The binder covers a mostly helical face of a YolD-like family protein from Sporosarcina. Hydrophobic side chains lie among charged ones along the helix, and the patch extends onto neighbouring strands. The binder is a nanobody (VHH), numbered sequentially along its chain rather than by an antibody scheme. All structures and effects on binding here come from a prediction model's assessment of the interface, not from measurement.

Target sequence: MTAIPKPKASRSGGIQGPKLTKTDYLEIGERIGESIEFGVKVEVMVFAHKRYDSYTGVVKGVEDRRGLLSLQMGYENINMNNIVSVK

Starting nanobody: QWQLVESGGGLVQAGGSLRLSCTASGRNFSIYGFGWYRQTAGNEREWVAFIFYTDVIDYADSVKGRFTISRDNAKNTVYLQMNSLKPEDTAVYYCARDRASGGLGATPDYWGQGTPVTVSS

Predicted structure:
């Protein structure tokens, strides 16, 4: 799998988030791991509630609550199932 | 550095079952993806199954419906439940941490030593 499908041009309501590939999921985990271990600043893009949002900073850690993983960045706790890319 | 250790291989009759385990040493196990691969003599390793931090799981067509991959993040362990085993499943089974690799999808960056599985007719 060599390409990430891009989301369609956004309008409120009706838009679906991108379908992620195996490579996308692997890149997300790897960049998060680099940020935690080496303090690398990352930009985390999420898709939830039919909108995109991004968060930039160093990841402090990941919490696991009954299999639900939450990414800790600054004052934000991000549901990892909503992450669509990490740069 | 990461280390992966497989266990649970052995000799089993066709139609039988085995459960393989892969225990990882490394931080942040829960955010990484893992796969099972197998290798027969004279051939390259073939991908068998994949599991990631979400419910994303996939299988090679040759094992769908017979094999189940799972993980236990509290134990840093990935499992492969192999049911309805066939002689064609005879191989050395490897656990691996998959990584995104340059432009061609995923390539493991850490491998276990392998656990042999023999399925007799």

At the start, I31 in the binder's CDR1 sits among target G29, I32, V62 and M80. In CDR2, F50 and F52 together cover target K22, Y25 and L26, while CDR3 reaches E27 and E30. Each design is made from, and compared with, the best sequence so far, called the parent.

The first design combines D98→Y and R99→Q in CDR3. In the parent, D98 forms a salt bridge with target K22 and rests against L26, while R99 only grazes target L26 and E30. The modelled interface deteriorates sharply, and the binder can no longer be placed reliably. Trading the salt bridge for a bulky ring may contribute, but the effects of the two substitutions cannot be separated.

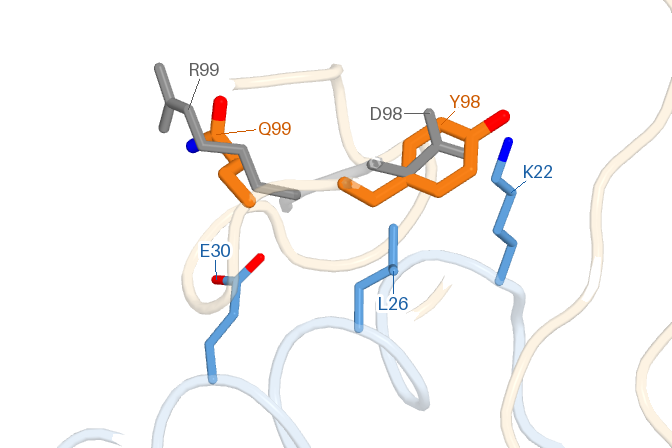
D98→Y and R99→Q laid onto the parent's pose, with old side chains in gray, new ones in orange and target K22, L26 and E30 in blue. The close-ups each come from a single predicted structure, whose polar contacts are dashed; only those that persist from model to model count as bonds in the text.

A100→H enlarges a CDR3 alanine that lies against target E27 and hydrogen-bonds through its backbone to E30. The result is a large deterioration of the modelled interface. There is no dependable pose to inspect, but a ring is probably too big where the loop runs so close to the helix.

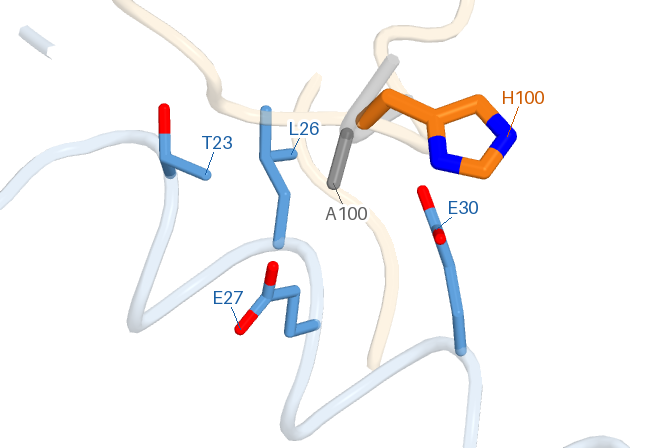
A100→H laid onto the parent's pose, beside target T23, L26, E27 and E30.

In CDR1, G33→R puts a long, charged side chain on a residue that hardly reaches target L26. The modelled interface deteriorates severely. The arginine meets L26 and the binder shifts, gaining hydrogen bonds to target V62 and D64 but losing the packing of binder F50, D98 and A100 on the helix. There seems to be too little room for it in the original pose.

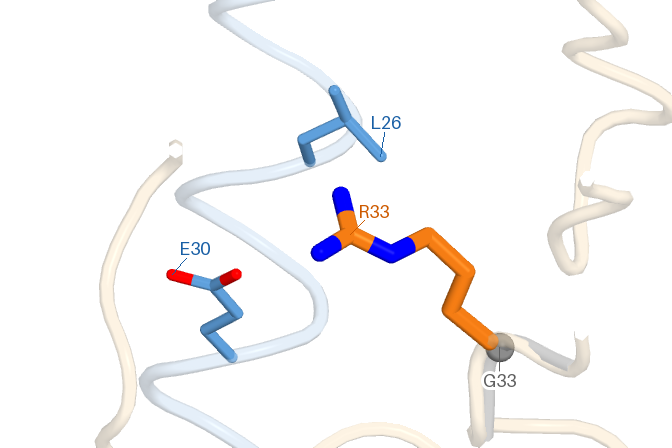
G33→R near target L26 and E30, with the parent laid onto the new pose.

A100→S adds a hydroxyl to the alanine beside target E27 and E30. The modelled interface is essentially unchanged, and the parent stays. Serine keeps the backbone bond to E30 and hydrogen-bonds to E27, perhaps gaining only enough to repay the loss of bound water.

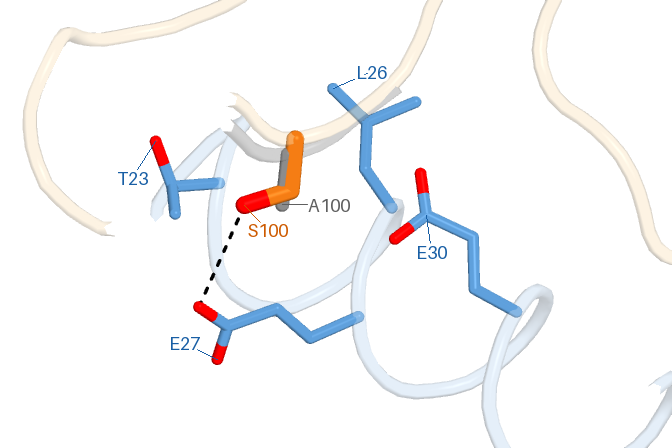
A100→S with target T23, L26, E27 and E30.

Y53→P replaces the CDR2 ring that nestles against target I28, L69 and M80. Here the modelled interface deteriorates. Proline only brushes L69 and M80, although binder T54 now reaches M80 and binder A100 meets target L26. The likely cost is an underfilled hydrophobic patch, and proline may also constrain the loop.

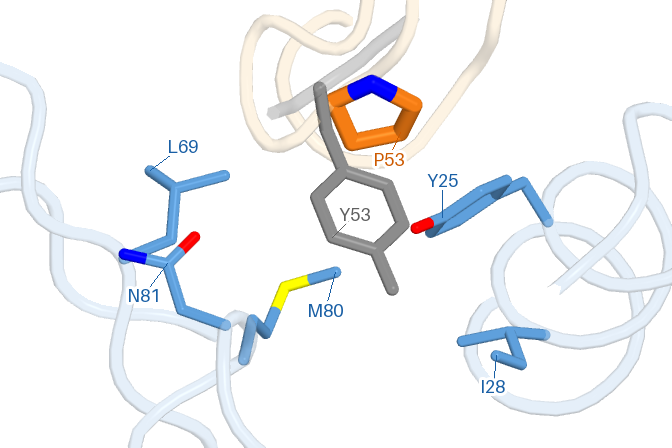
Y53→P with target Y25, I28, L69, M80 and N81.

The next design pairs D98→Y with G105→R, changing the salt-bridge partner of target K22 and a CDR3 glycine that skims target T23. The modelled interface deteriorates greatly, leaving the binder's placement uncertain. Tyrosine at 98 is shared with the first design, which makes it a suspect, though neither pair isolates it.

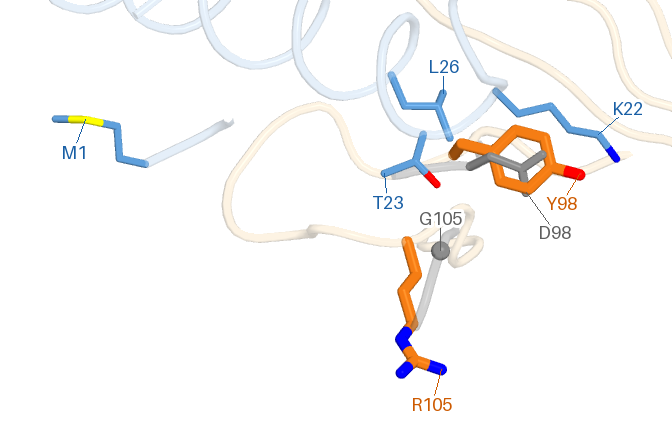
D98→Y and G105→R with target M1, K22, T23 and L26.

D98→W, made alone, swaps the aspartate next to target K22 and L26 for the largest aromatic side chain. The modelled interface deteriorates. Tryptophan still lies against L26, while K22 pairs with binder D58 instead and moves its packing from binder F50 to F52. Binder Y32 also meets target E30. These gains apparently do not offset the added bulk or the lost contacts.

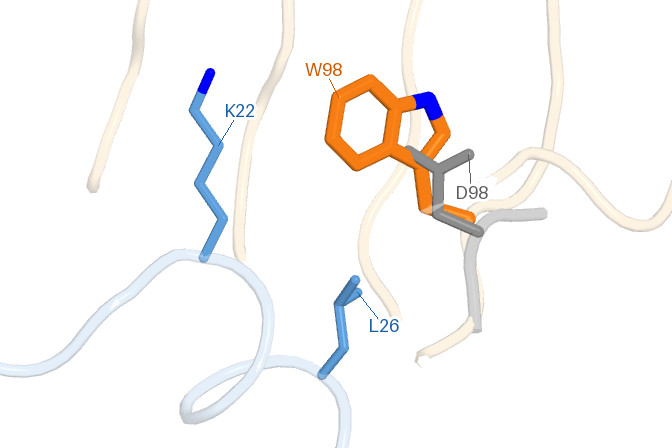
D98→W beside target K22 and L26.

V56→I slightly extends a CDR2 side chain that leans on target Y25. A deterioration of the modelled interface follows. Isoleucine touches target K22 as well as Y25, but the binder shifts much as it does with G33→R, gaining CDR1 hydrogen bonds while F50, D98 and A100 lose packing. The extra volume may lever it out of position.

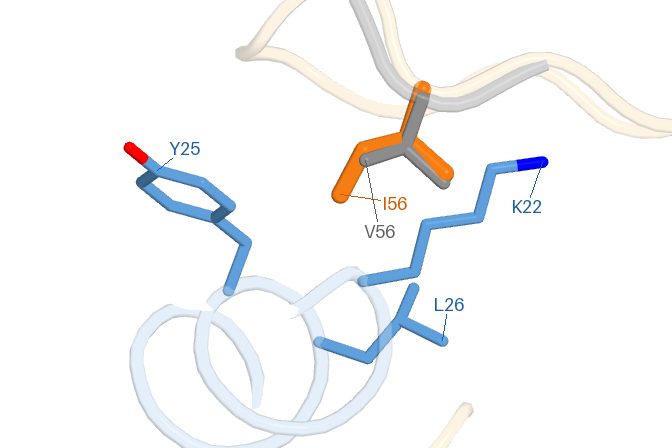
V56→I near target K22, Y25 and L26, with the parent laid onto the new pose.

T54→G and D98→L come together. T54 in CDR2 rests on target Y25, and D98 contacts target K22 and L26. The modelled interface improves, and this design becomes the parent. Leucine packs against L26 with no salt bridge, G54 just reaches target N81, and binder Y53 gains contact with Y25. Leucine may be a better match for hydrophobic L26, and glycine may let Y53 settle, but neither substitution can be credited alone.

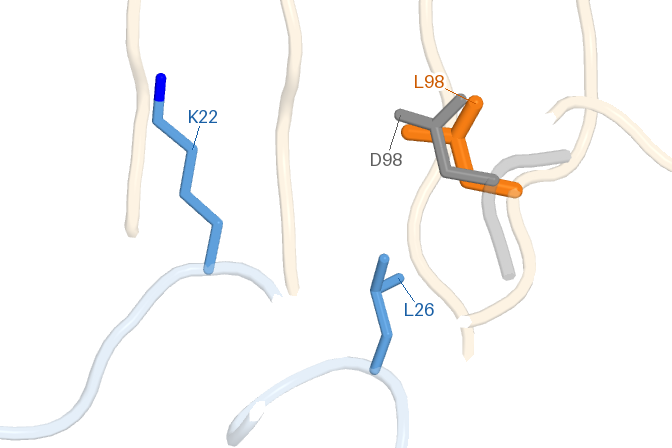
D98→L beside target K22 and L26.

V56→M places a longer, flexible chain where valine meets target Y25. Against the new parent, the modelled interface deteriorates. Methionine keeps the same partner and finds no other. Together with the isoleucine result, this suggests that the site suits valine's compact shape.

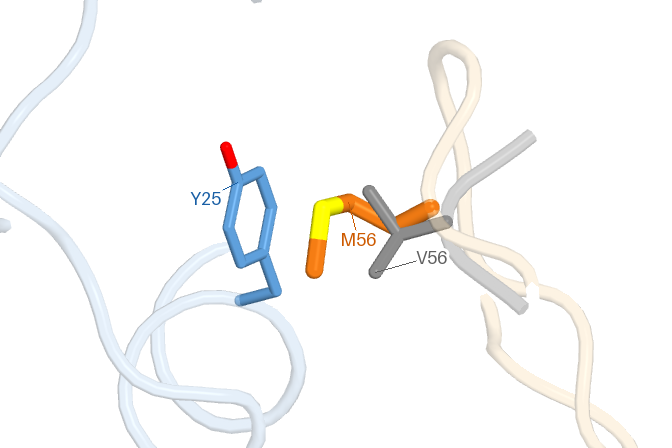
V56→M with target Y25.

N28→T alters a CDR1 residue in marginal contact with target I36. The modelled interface deteriorates, even though threonine sits more fully against I36. The contacts do not explain the loss.

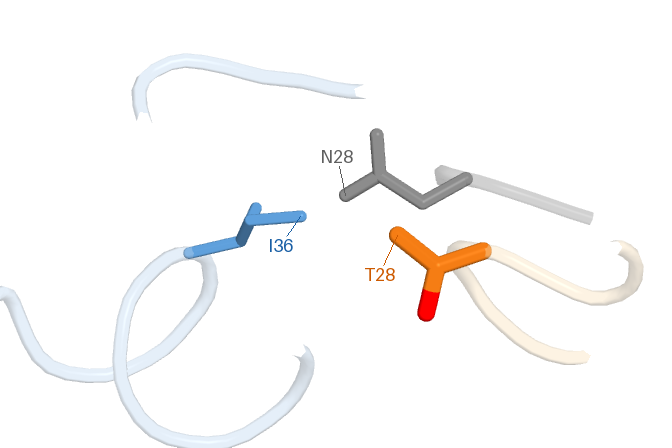
N28→T with target I36.

G33→V gives a branched hydrophobic side chain to the glycine at the edge of target L26. With it, the modelled interface deteriorates. Valine reaches L26, but binder L98 loses that contact, binder F50 leaves target K22, and the backbone hydrogen bond from binder G105 to target T23 disappears. As with arginine, a side chain here appears to displace its neighbours from the helix.

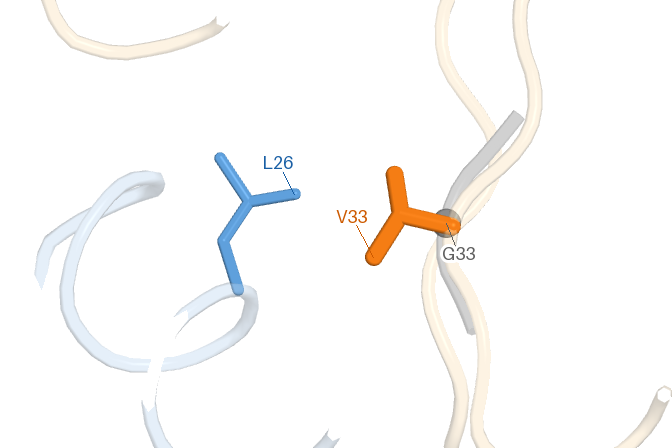
G33→V with target L26.

R99→Y exchanges the CDR3 arginine, only lightly in touch with target L26 and E30, for an aromatic residue. The deterioration of the modelled interface is large. Tyrosine makes the same faint contacts, so these offer no explanation. Arginine might support the loop's shape or complement the nearby acidic surface from a distance.

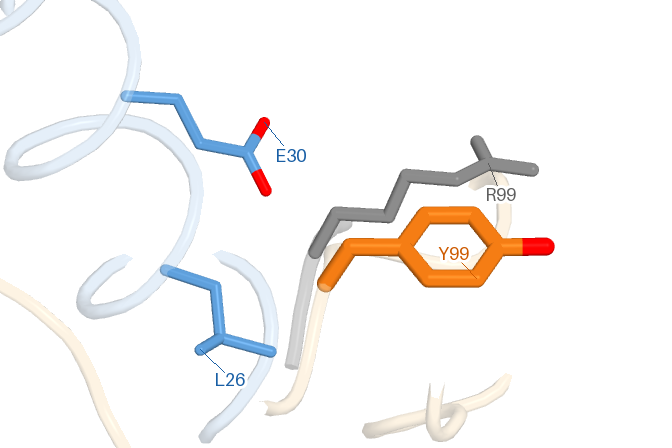
R99→Y near target L26 and E30.

G103→D introduces a negative charge at a CDR3 position with no consistent target contact. The modelled interface improves, and the substitution is carried forward. Aspartate has no steady partner on the target either, so the effect is presumably indirect, perhaps through a less flexible loop.

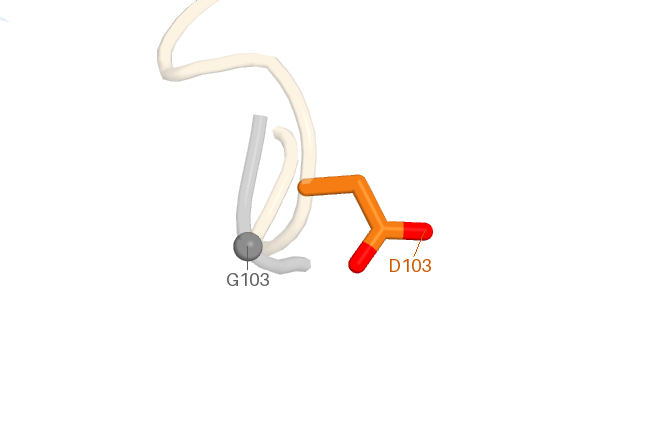
G103→D, with no target residue near enough to draw.

Y53→F removes the hydroxyl from the ring that now contacts target Y25, I28, L69 and M80. The modelled interface holds about level, and tyrosine is retained. Phenylalanine keeps all of these partners except L69. Set beside the proline result, this suggests that the ring matters more than its hydroxyl.

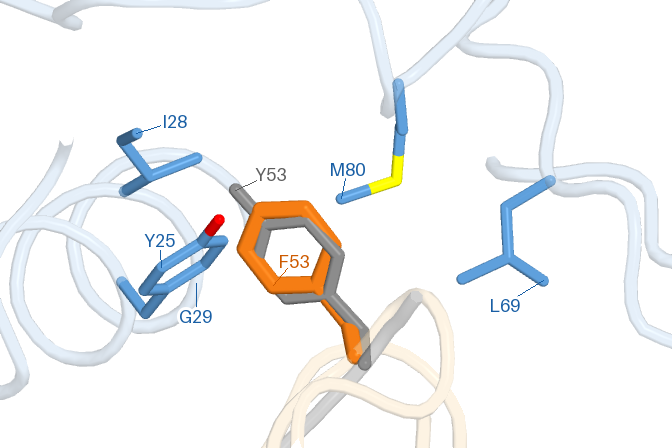
Y53→F with target Y25, I28, G29, L69 and M80.

I57→T puts a smaller, polar residue at a CDR2 position that has no lasting contact with the target. An improvement in the modelled interface makes this the new parent. Threonine also stays clear of the target, leaving the gain unexplained by contacts, though it might adjust how binder V56 and D58 are presented.

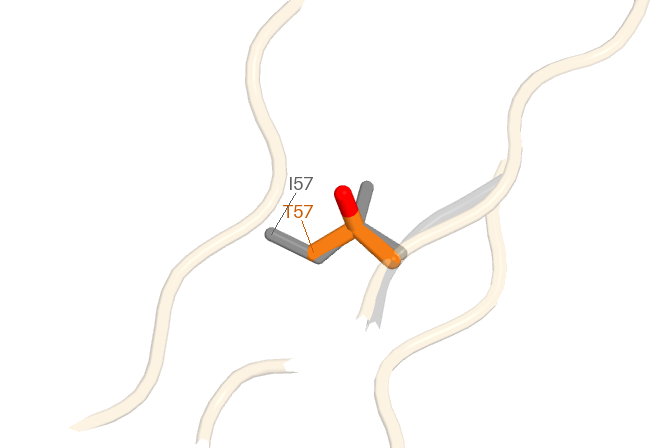
I57→T, with no target residue within drawing range.

A106→M lengthens a CDR3 side chain that, in this parent, only grazes target L26. The modelled interface shows no clear change, so alanine stays. Methionine lies across target K22 and L26, but the cost of ordering its flexible chain may cancel the added packing.

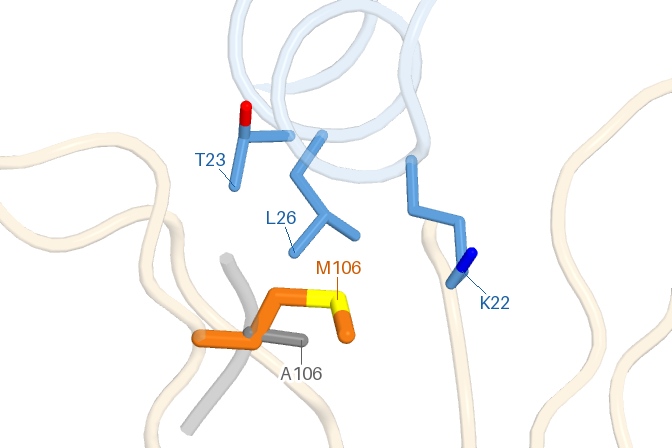
A106→M with target K22, T23 and L26.

L98→Y replaces the leucine resting on target L26. The modelled interface deteriorates. Tyrosine finds no stable contact and the pose shifts: binder F52 loses target K22 and Y25, and binder Y53 loses L69, while CDR1 gains hydrogen bonds to target V62 and E37. In line with the other aromatic substitutions at 98, a large ring seems to fit poorly here.

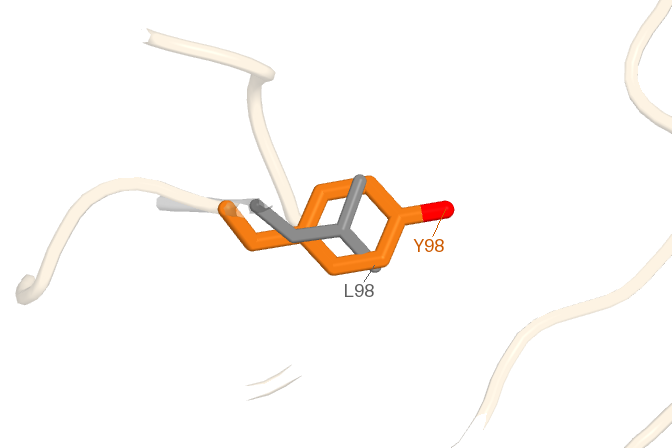
L98→Y with the parent laid onto the new pose and no target residue close enough to draw.

The best design overall carries T54→G, I57→T, D98→L and G103→D. Its modelled interface is greatly improved over the start and is predicted with confidence.

Final nanobody: QWQLVESGGGLVQAGGSLRLSCTASGRNFSIYGFGWYRQTAGNEREWVAFIFYGDVTDYADSVKGRFTISRDNAKNTVYLQMNSLKPEDTAVYYCARLRASGDLGATPDYWGQGTPVTVSS

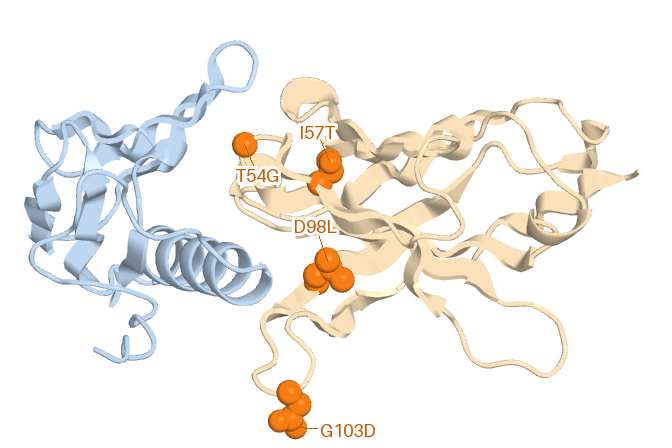
The final complex, with the target in pale blue, the binder in pale orange and side chains that differ from the start as orange spheres.

For this target, the predictions favor closely fitted hydrophobic cover of the helix and the patch beside it. In the final model, binder I31 sits among target G29, I32, V62 and M80, flanked by binder S30 on L69 and N28 on I36. Binder F50 and F52 together cover target K22, Y25 and L26. Position 53 does best with an aromatic ring, tyrosine or phenylalanine, against target Y25, I28 and M80. Position 56 prefers a compact valine on Y25, and position 98 prefers leucine to tyrosine on L26.

Polar contacts border this core: binder D58 pairs with target K22, framework N73 hydrogen-bonds to target D64, and the backbones of binder A100 and G105 bond to target E30 and T23, respectively. The predictions also favor glycine at 33, alanine or serine at 100 and arginine at 99, along with T57 and D103 away from direct contact. They disfavor large rings at 98, 99 and 100, proline at 53, threonine at 28, and extra bulk at 33 or 56, where a new local contact can come at the expense of packing elsewhere.